Improving a nanobody against the toxin RelE

The starting design is a 122-residue nanobody modelled against the addiction module toxin RelE from Candidatus Nomurabacteria. All structures and binding effects here are computed, and none has been tested experimentally.

Target sequence: MEIRYYTEDILKFILSLEKKSSSSIDRLILLLHKCGNEIKMPYSKALGGGLFELRKLGKRQIRVIYCFHNQEAFILHVFEKKDNLISKQDLDLAKFRKATLA

Starting binder: QVQLVESGGGLVQAGGSLRLSCAASGRIDSNYTMGWFRQAPGKERDIVAAINLSRGSTYYADSVKGRFTISRDNAKNTVYLQMNSLKPEDTAVYYCNAERVGGGESGGRLSWGQGTQVTVSS

Computed backbone of the complex, before any changes:
Amino acid sequence: MEIRYYTEDILKFILSLEKKSSSSIDRLILLLHKCGNEIKMPYSKALGGGLFELRKLGKRQIRVIYCFHNQEAFILHVFEKKDNLISKQDLDLAKFRKATLA
Amino acid sequence: QVQLVESGGGLVQAGGSLRLSCAASGRIDSNYTMGWFRQAPGKERDIVAAINLSRGSTYYADSVKGRFTISRDNAKNTVYLQMNSLKPEDTAVYYCNAERVGGGESGGRLSWGQGTQVTVSS
């Protein structure tokens, strides 16, 4: 499944992470590319409304929110999770970006 | 930096119409996408409609498609939501939103208005 990024800022954020975190995220994106809709827990979790998260666990908890659009996977938002829940602001941004895919 | 002010909410009978306005202050250019979320009591905030100011492309949630229309005023920094054939389930606080797409290193952040109440009575 082809991987698209909503903006270049998402790629810049991933590249700005230290090498271990960046490599872990790249591996998860590669898994999404290979598995598409069949990607499962613990690597992916449904968030509702057609949104999903890739879960990089460990000391730094990086989350990648994505959706499926026109047979492609779109990476909508990437951020570091600071508590056990995705913040409302991060989720609302992802919802807004998904809505604007044309 | 962008400040958003909604107006046009109110009480209306089912089958009626309302037009919401969102006036943006500050710098708005064609790199912005603007839209509307709504939140009913006890429910999560969810997207209603959006418009990409560069291309004019629009999005509508399935629940409002065919009834609601988002548009912009080219002469003003204003976006409208025309709501027709209103139903009691459309009752919510409606929030205007904006994002400038691209051009920065930070992750995106939505700008939010303070909200306008829409109440549809049966």
């Amino acid at each position: 499944m082809e991987i698209r990024y909503y903006t270049e800022d998402i790629l810049k954020f991933i590249l700005s992470l230290e090498k271990k975190s960046s490599s872990s995220i790249d591996r998860l994106i590669l898994l999404l590319h290979k598995c598409g809709n069949e990607i499962k827990m613990p690597y992916s979790k449904a968030l509702g409304g057609g949104l999903f998260e890739l879960r990089k666990l460990g000391k730094r908890q990086i989350r990648v929110i994505y959706c499926f659009h026109n047979q492609e996977a779109f990476i909508l938002h990437v951020f570091e999770k600071k508590d056990n829940l995705i913040s409302k602001q991060d989720l609302d941004l992802a919802k807004f970006r998904k809505a604007t895919l044309a | 930096q962008v400040q958003l002010v909604e107006s046009g909410g109110g009480l209306v009978q089912a089958g009626g119409s309302l037009r919401l306005s969102c006036a943006a202050s500050g710098r708005i250019d064609s790199n912005y996408t603007m839209g509307w979320f709504r939140q009913a009591p006890g429910k999560e905030r969810d997207i209603v409609a959006a418009i990409n100011l560069s291309r004019g492309s629009t999005y509508y949630a399935d629940s409002v498609k065919g009834r609601f229309t988002i548009s912009r005023d080219n002469a003003k920094n204003t976006v409208y939501l025309q709501m027709n054939s209103l139903k009691p389930e459309d009752t919510a606080v409606y929030y205007c939103n904006a994002e400038r797409v691209g051009g920065g290193e930070s992750g995106g952040r939505l700008s939010w208005g303070q909200g306008t109440q829409v109440t549809v009575s049966s």

Numbering is sequential along each chain, not by an antibody scheme. The binder sits mainly on the target's C-terminal helix, with its Thr33, Phe37, Ile47, Glu99 and Leu110 gathered around target Phe96. Binder Arg45 and Glu99 form salt bridges with target Asp92 and Arg97, respectively. Each candidate mutates the parent sequence, meaning the best binder so far.

Q: Binder Gly108 grazes target Leu93 and Arg97, while binder Leu110 rests against target Asp92, Leu93 and Phe96. Does p.Gly108Arg + p.Leu110Lys bind better or worse than the parent sequence?

A: Far worse, by prediction. No reliable pose emerges. Replacing a hydrophobic contact with a charge may be responsible, but the mutations are not separated.

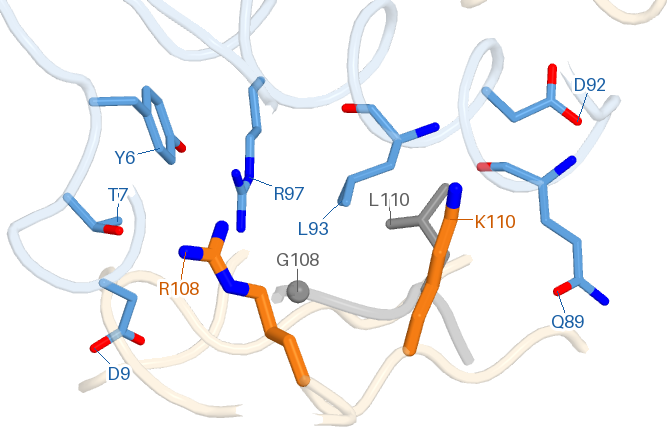
The p.Gly108Arg + p.Leu110Lys candidate is overlaid on the earlier pose near target Asp92, Leu93 and Arg97, with old side chains gray, new ones orange and target residues blue. In every panel, a dashed line is a polar contact in that particular model; the text goes by what most predictions agree on, which may be fewer bonds.

Q: Binder Asn52 has no stable contact, and Gly108 only skims the target. Is p.Asn52Lys + p.Gly108Gln stronger or weaker?

A: Stronger in the model, and both mutations are carried forward. Lys52 meets target Thr100 and hydrogen-bonds to its backbone, while Gln108 hydrogen-bonds to target His77 and Arg97. Either could explain the gain.

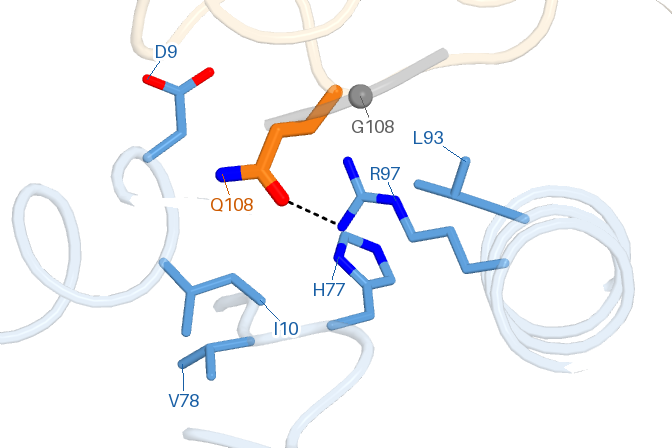
The p.Gly108Gln site is shown with target His77 and Arg97.

Q: Binder Gln108 now bonds to target His77 and Arg97. Is the reversion p.Gln108Gly neutral?

A: Yes, it is predicted to be neutral, and the parent sequence keeps Gln108. Glycine loses both bonds at no evident cost, pointing to Lys52 as the source of the earlier gain.

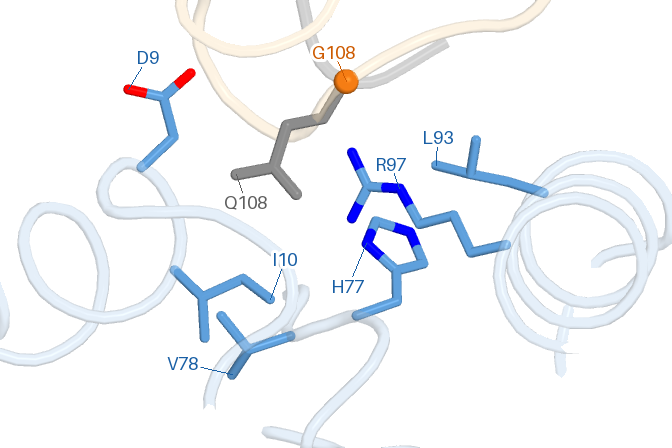
The p.Gln108Gly site is shown with target His77 and Arg97.

Q: Binder Val101, in CDR3, brushes target Tyr6 and Thr7. Would p.Val101Gly make the binder better?

A: Probably not; predicted binding is worse. Glycine holds no contact, and binder Gln108 loses its bond to target His77. Valine's branched side chain may steady the loop.

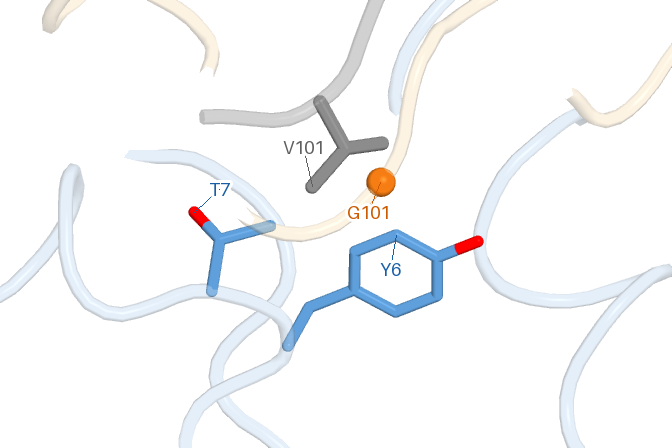
The p.Val101Gly site is shown with target Tyr6 and Thr7.

Q: Binder Tyr59, in CDR2, lies against target Ala99. Is p.Tyr59Asp beneficial, detrimental or neutral?

A: Strongly detrimental in the model. Aspartate touches target Ala99 and Ala102, but binder Glu44 loses a salt bridge to target Lys95. A carboxylate probably suits this nonpolar patch poorly.

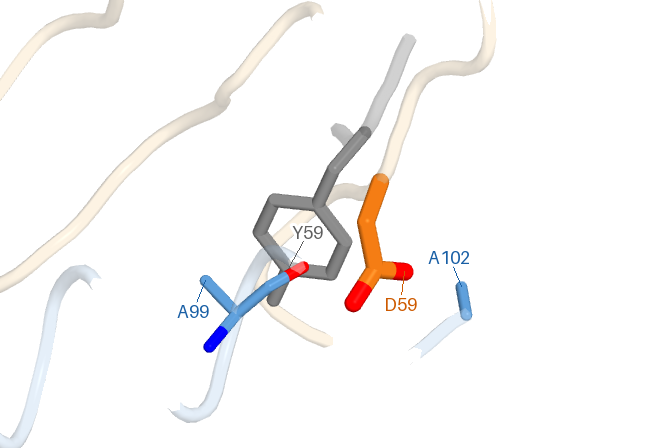
The p.Tyr59Asp site is shown with target Ala99 and Ala102.

Q: Binder Leu110 nestles against target Asp92, Leu93 and Phe96. If I order p.Leu110Phe, should I expect better or worse binding?

A: Worse; computed binding drops. Phenylalanine reaches the same residues, but binder Ile47 loses target Ala99 and the salt bridge to target Lys95 disappears. The larger ring may shift the fit.

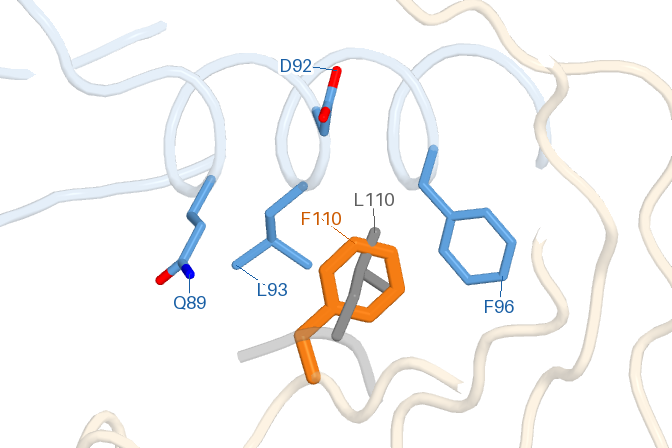
The p.Leu110Phe site is shown with target Asp92, Leu93 and Phe96.

Q: Binder Lys52, in CDR2, bonds to the backbone of target Thr100. Is p.Lys52Gly stronger or weaker than the parent sequence?

A: Weaker, by prediction. Glycine only grazes target Phe96 and Thr100, and the pose changes, suggesting that lysine helps anchor the binder.

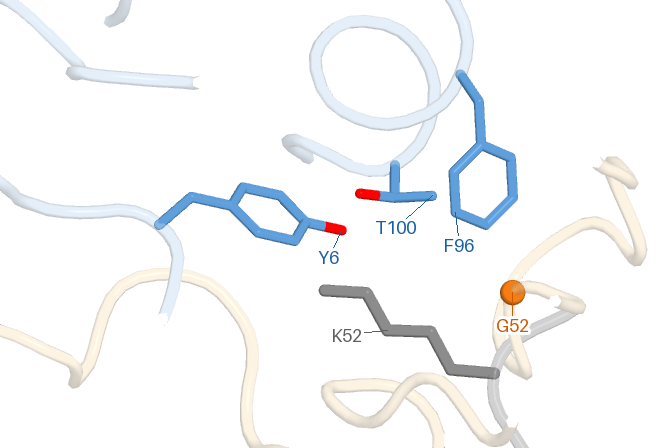
The p.Lys52Gly site is shown with target Phe96 and Thr100.

Q: Binder Gly104, in CDR3, lightly touches target Asp9. Is p.Gly104Ala neutral for binding?

A: Yes, neutral in the model, and it is not kept. Alanine makes no stable contact. A hydrogen bond from binder Ser106 to target Asp9 may offset losses elsewhere.

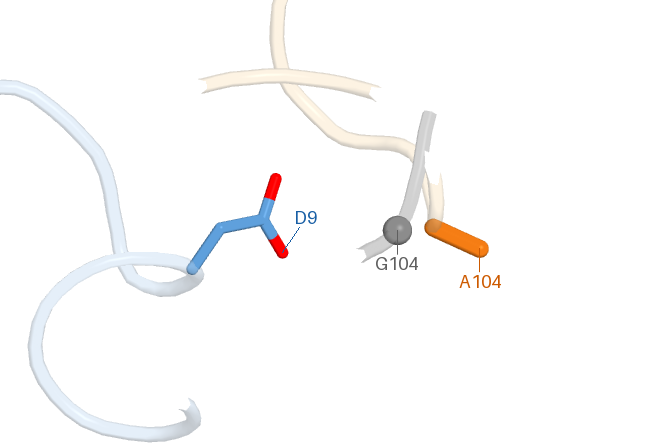
The p.Gly104Ala site is shown with target Asp9.

Q: At that same glycine beside target Asp9, would p.Gly104Arg make the binder better?

A: Probably, yes; predicted binding improves, and Arg104 joins the parent sequence. It has no persistent contact itself, but the backbone of binder Gly103 bonds to target Asp9, and binder Glu105 reaches target Ile10 and His77. The benefit may come indirectly, through a rearranged loop.

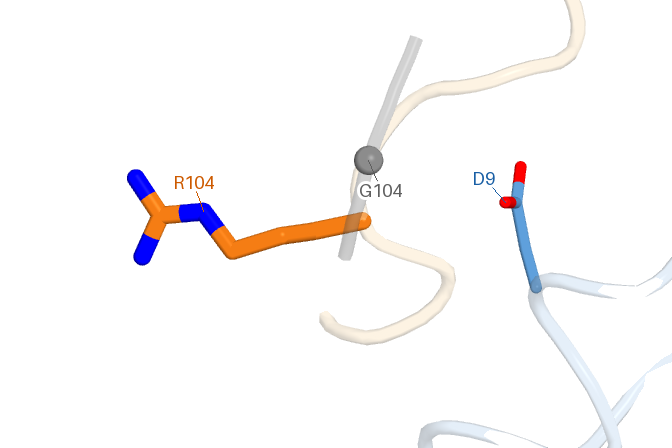
The p.Gly104Arg site is shown with target Asp9.

Q: Binder Gln108 and Arg109 now rest on target Leu93 and Gln89, respectively. Which label fits p.Gln108Gly + p.Arg109Lys: beneficial, detrimental or neutral?

A: Detrimental, as computed. Both new residues make only faint contact, so lost packing is a plausible cause. Glycine at 108 was tolerated in an earlier background, but that does not isolate Lys109 here.

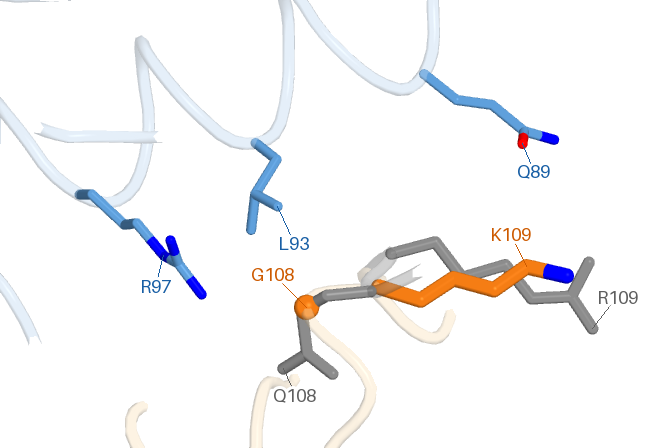
The p.Gln108Gly + p.Arg109Lys sites are shown with target Gln89, Leu93 and Arg97.

Q: Binder Glu105 hydrogen-bonds to target His77 and the Val78 backbone and pairs with target Arg97, but lies near the target's negative Asp9. Does p.Glu105Gln bind better or worse?

A: Worse; predicted binding falls. Glutamine lies against target Asp9, Ile10 and Phe13 without those bonds. The acid's interactions apparently outweigh the repulsion.

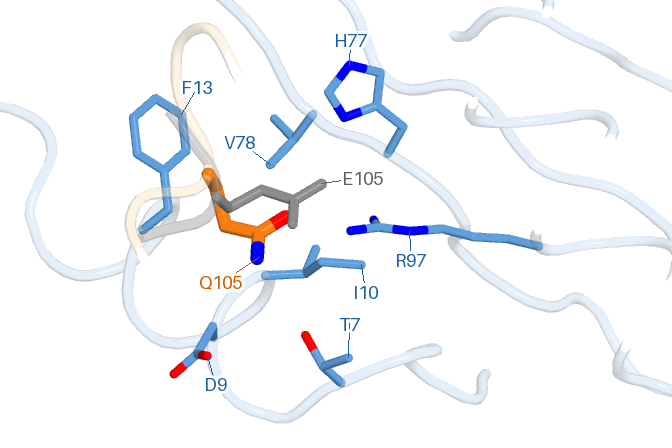
The p.Glu105Gln site is shown with target Asp9, His77, Val78 and Arg97.

Q: Binder Ser106 contacts target Phe13, and binder Arg109 contacts target Gln89. Is p.Ser106Phe + p.Arg109Tyr stronger or weaker?

A: Much weaker in the model. Both rings keep those partners, but binder Gly102 and Glu105 lose contact with target Asp9. Added bulk at either site may distort CDR3.

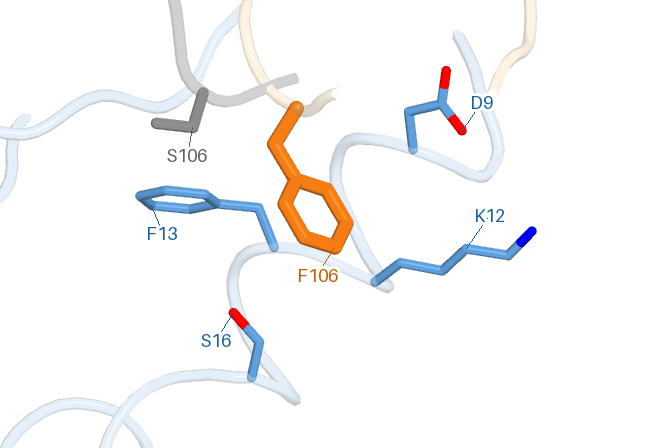
The p.Ser106Phe site is shown with target Asp9 and Phe13.

Q: Binder Gly35, in CDR1, just reaches target Phe96. Is p.Gly35Ala a neutral change?

A: No, it is predicted to be highly detrimental. The binder cannot be placed with confidence. Even a methyl group may crowd the space that target Phe96 occupies.

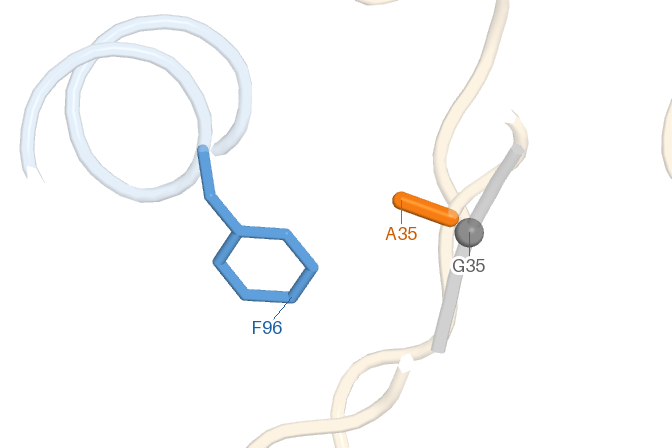
The p.Gly35Ala site is shown with target Phe96.

Q: Binder Tyr59 now covers target Ala99 and Ala102. Would p.Tyr59Glu improve the binder?

A: Probably not; modelled binding is worse. Glutamate touches target Ala99 and Thr100 instead. As with aspartate, an acid seems a poor substitute for the ring.

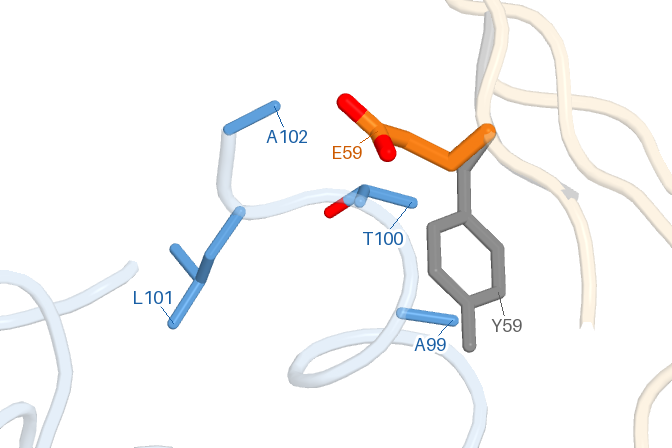
The p.Tyr59Glu site is shown with target Ala99, Thr100 and Ala102.

Q: Binder Lys52 bonds to target Thr100, and binder Arg109 leans on target Gln89. Is p.Lys52Ile + p.Arg109Tyr beneficial, detrimental or neutral?

A: Severely detrimental, by prediction, with no dependable pose. Isoleucine cannot supply lysine's hydrogen bond, though Tyr109 may also contribute.

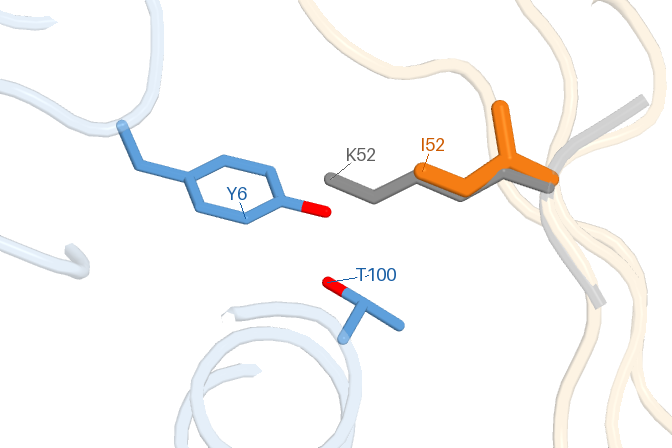
The p.Lys52Ile mutation is overlaid on the earlier pose near target Tyr6 and Thr100.

Q: Binder Thr33, in CDR1, sits against target Phe96. Would a p.Thr33Asn candidate bind better or worse?

A: Better; computed binding improves, and the mutation is kept. Asparagine touches target Phe96 and Thr100 and hydrogen-bonds to target Tyr6, while binder Asp46 gains a salt bridge to target Lys95. The amide probably adds a polar link without sacrificing packing.

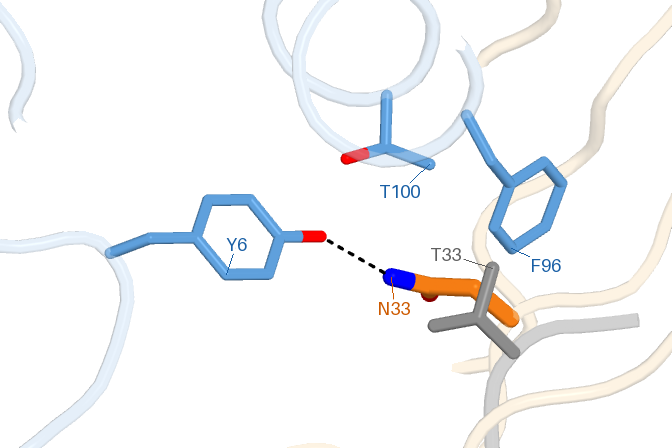
The p.Thr33Asn site is shown with target Tyr6, Phe96 and Thr100.

Q: Binder Tyr59 covers target Ala99 and Ala102, and binder Leu110 meets target Asp92, Leu93 and Phe96. Is p.Tyr59Asp + p.Leu110Ser stronger or weaker?

A: Far weaker in the model, which finds no convincing pose. Both mutations remove nonpolar surface facing the helix, a likely cause, although serine's share is unknown.

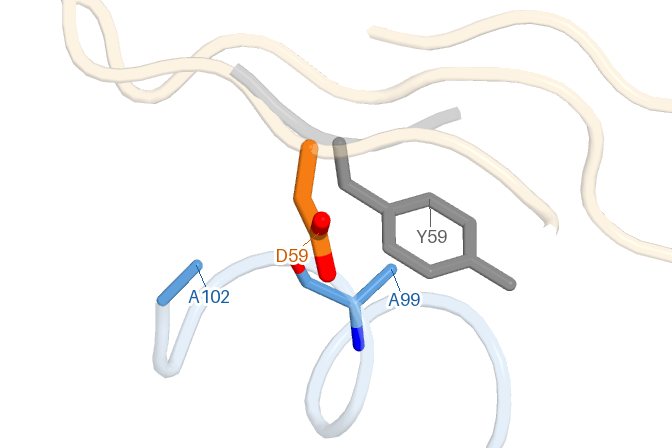
The p.Tyr59Asp site is shown with target Ala99 and Ala102.

The best design overall is p.Thr33Asn + p.Asn52Lys + p.Gly104Arg + p.Gly108Gln. It is predicted to bind far better than the start, with a confidently modelled interface.

Final binder: QVQLVESGGGLVQAGGSLRLSCAASGRIDSNYNMGWFRQAPGKERDIVAAIKLSRGSTYYADSVKGRFTISRDNAKNTVYLQMNSLKPEDTAVYYCNAERVGGRESGQRLSWGQGTQVTVSS

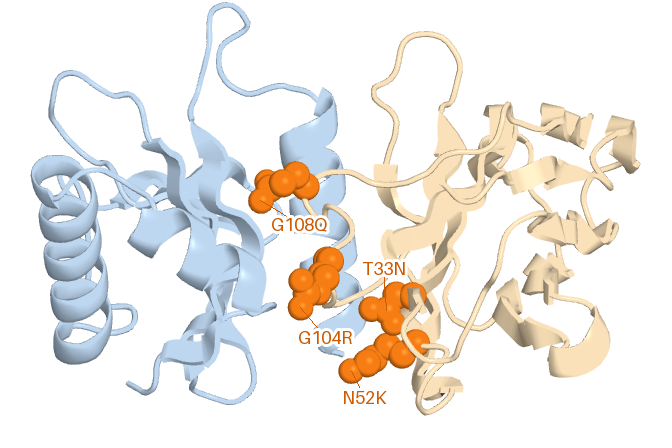
The final complex is shown with the target pale blue, the binder pale orange and side chains that differ from the start as orange spheres.

The predictions favor a binder that closely surrounds target Phe96, using Phe37, Ile47 and Leu110 for packing and Gly35 to leave room. They favor tyrosine at binder position 59 over the target's alanines, with binder Arg45 and Glu99 opposite target Asp92 and Arg97. Polar side chains help nearby: binder Asn33 reaches target Tyr6, and binder Lys52 reaches target Thr100. In CDR3 they prefer Val101, Arg104 and Glu105, although the latter two are not among the final model's direct contacts.

The changes they disfavor in the binder are acids at 59, extra bulk at 35 or 110, glycine at 52 or 101, glutamine at 105, and paired aromatic rings at 106 and 109.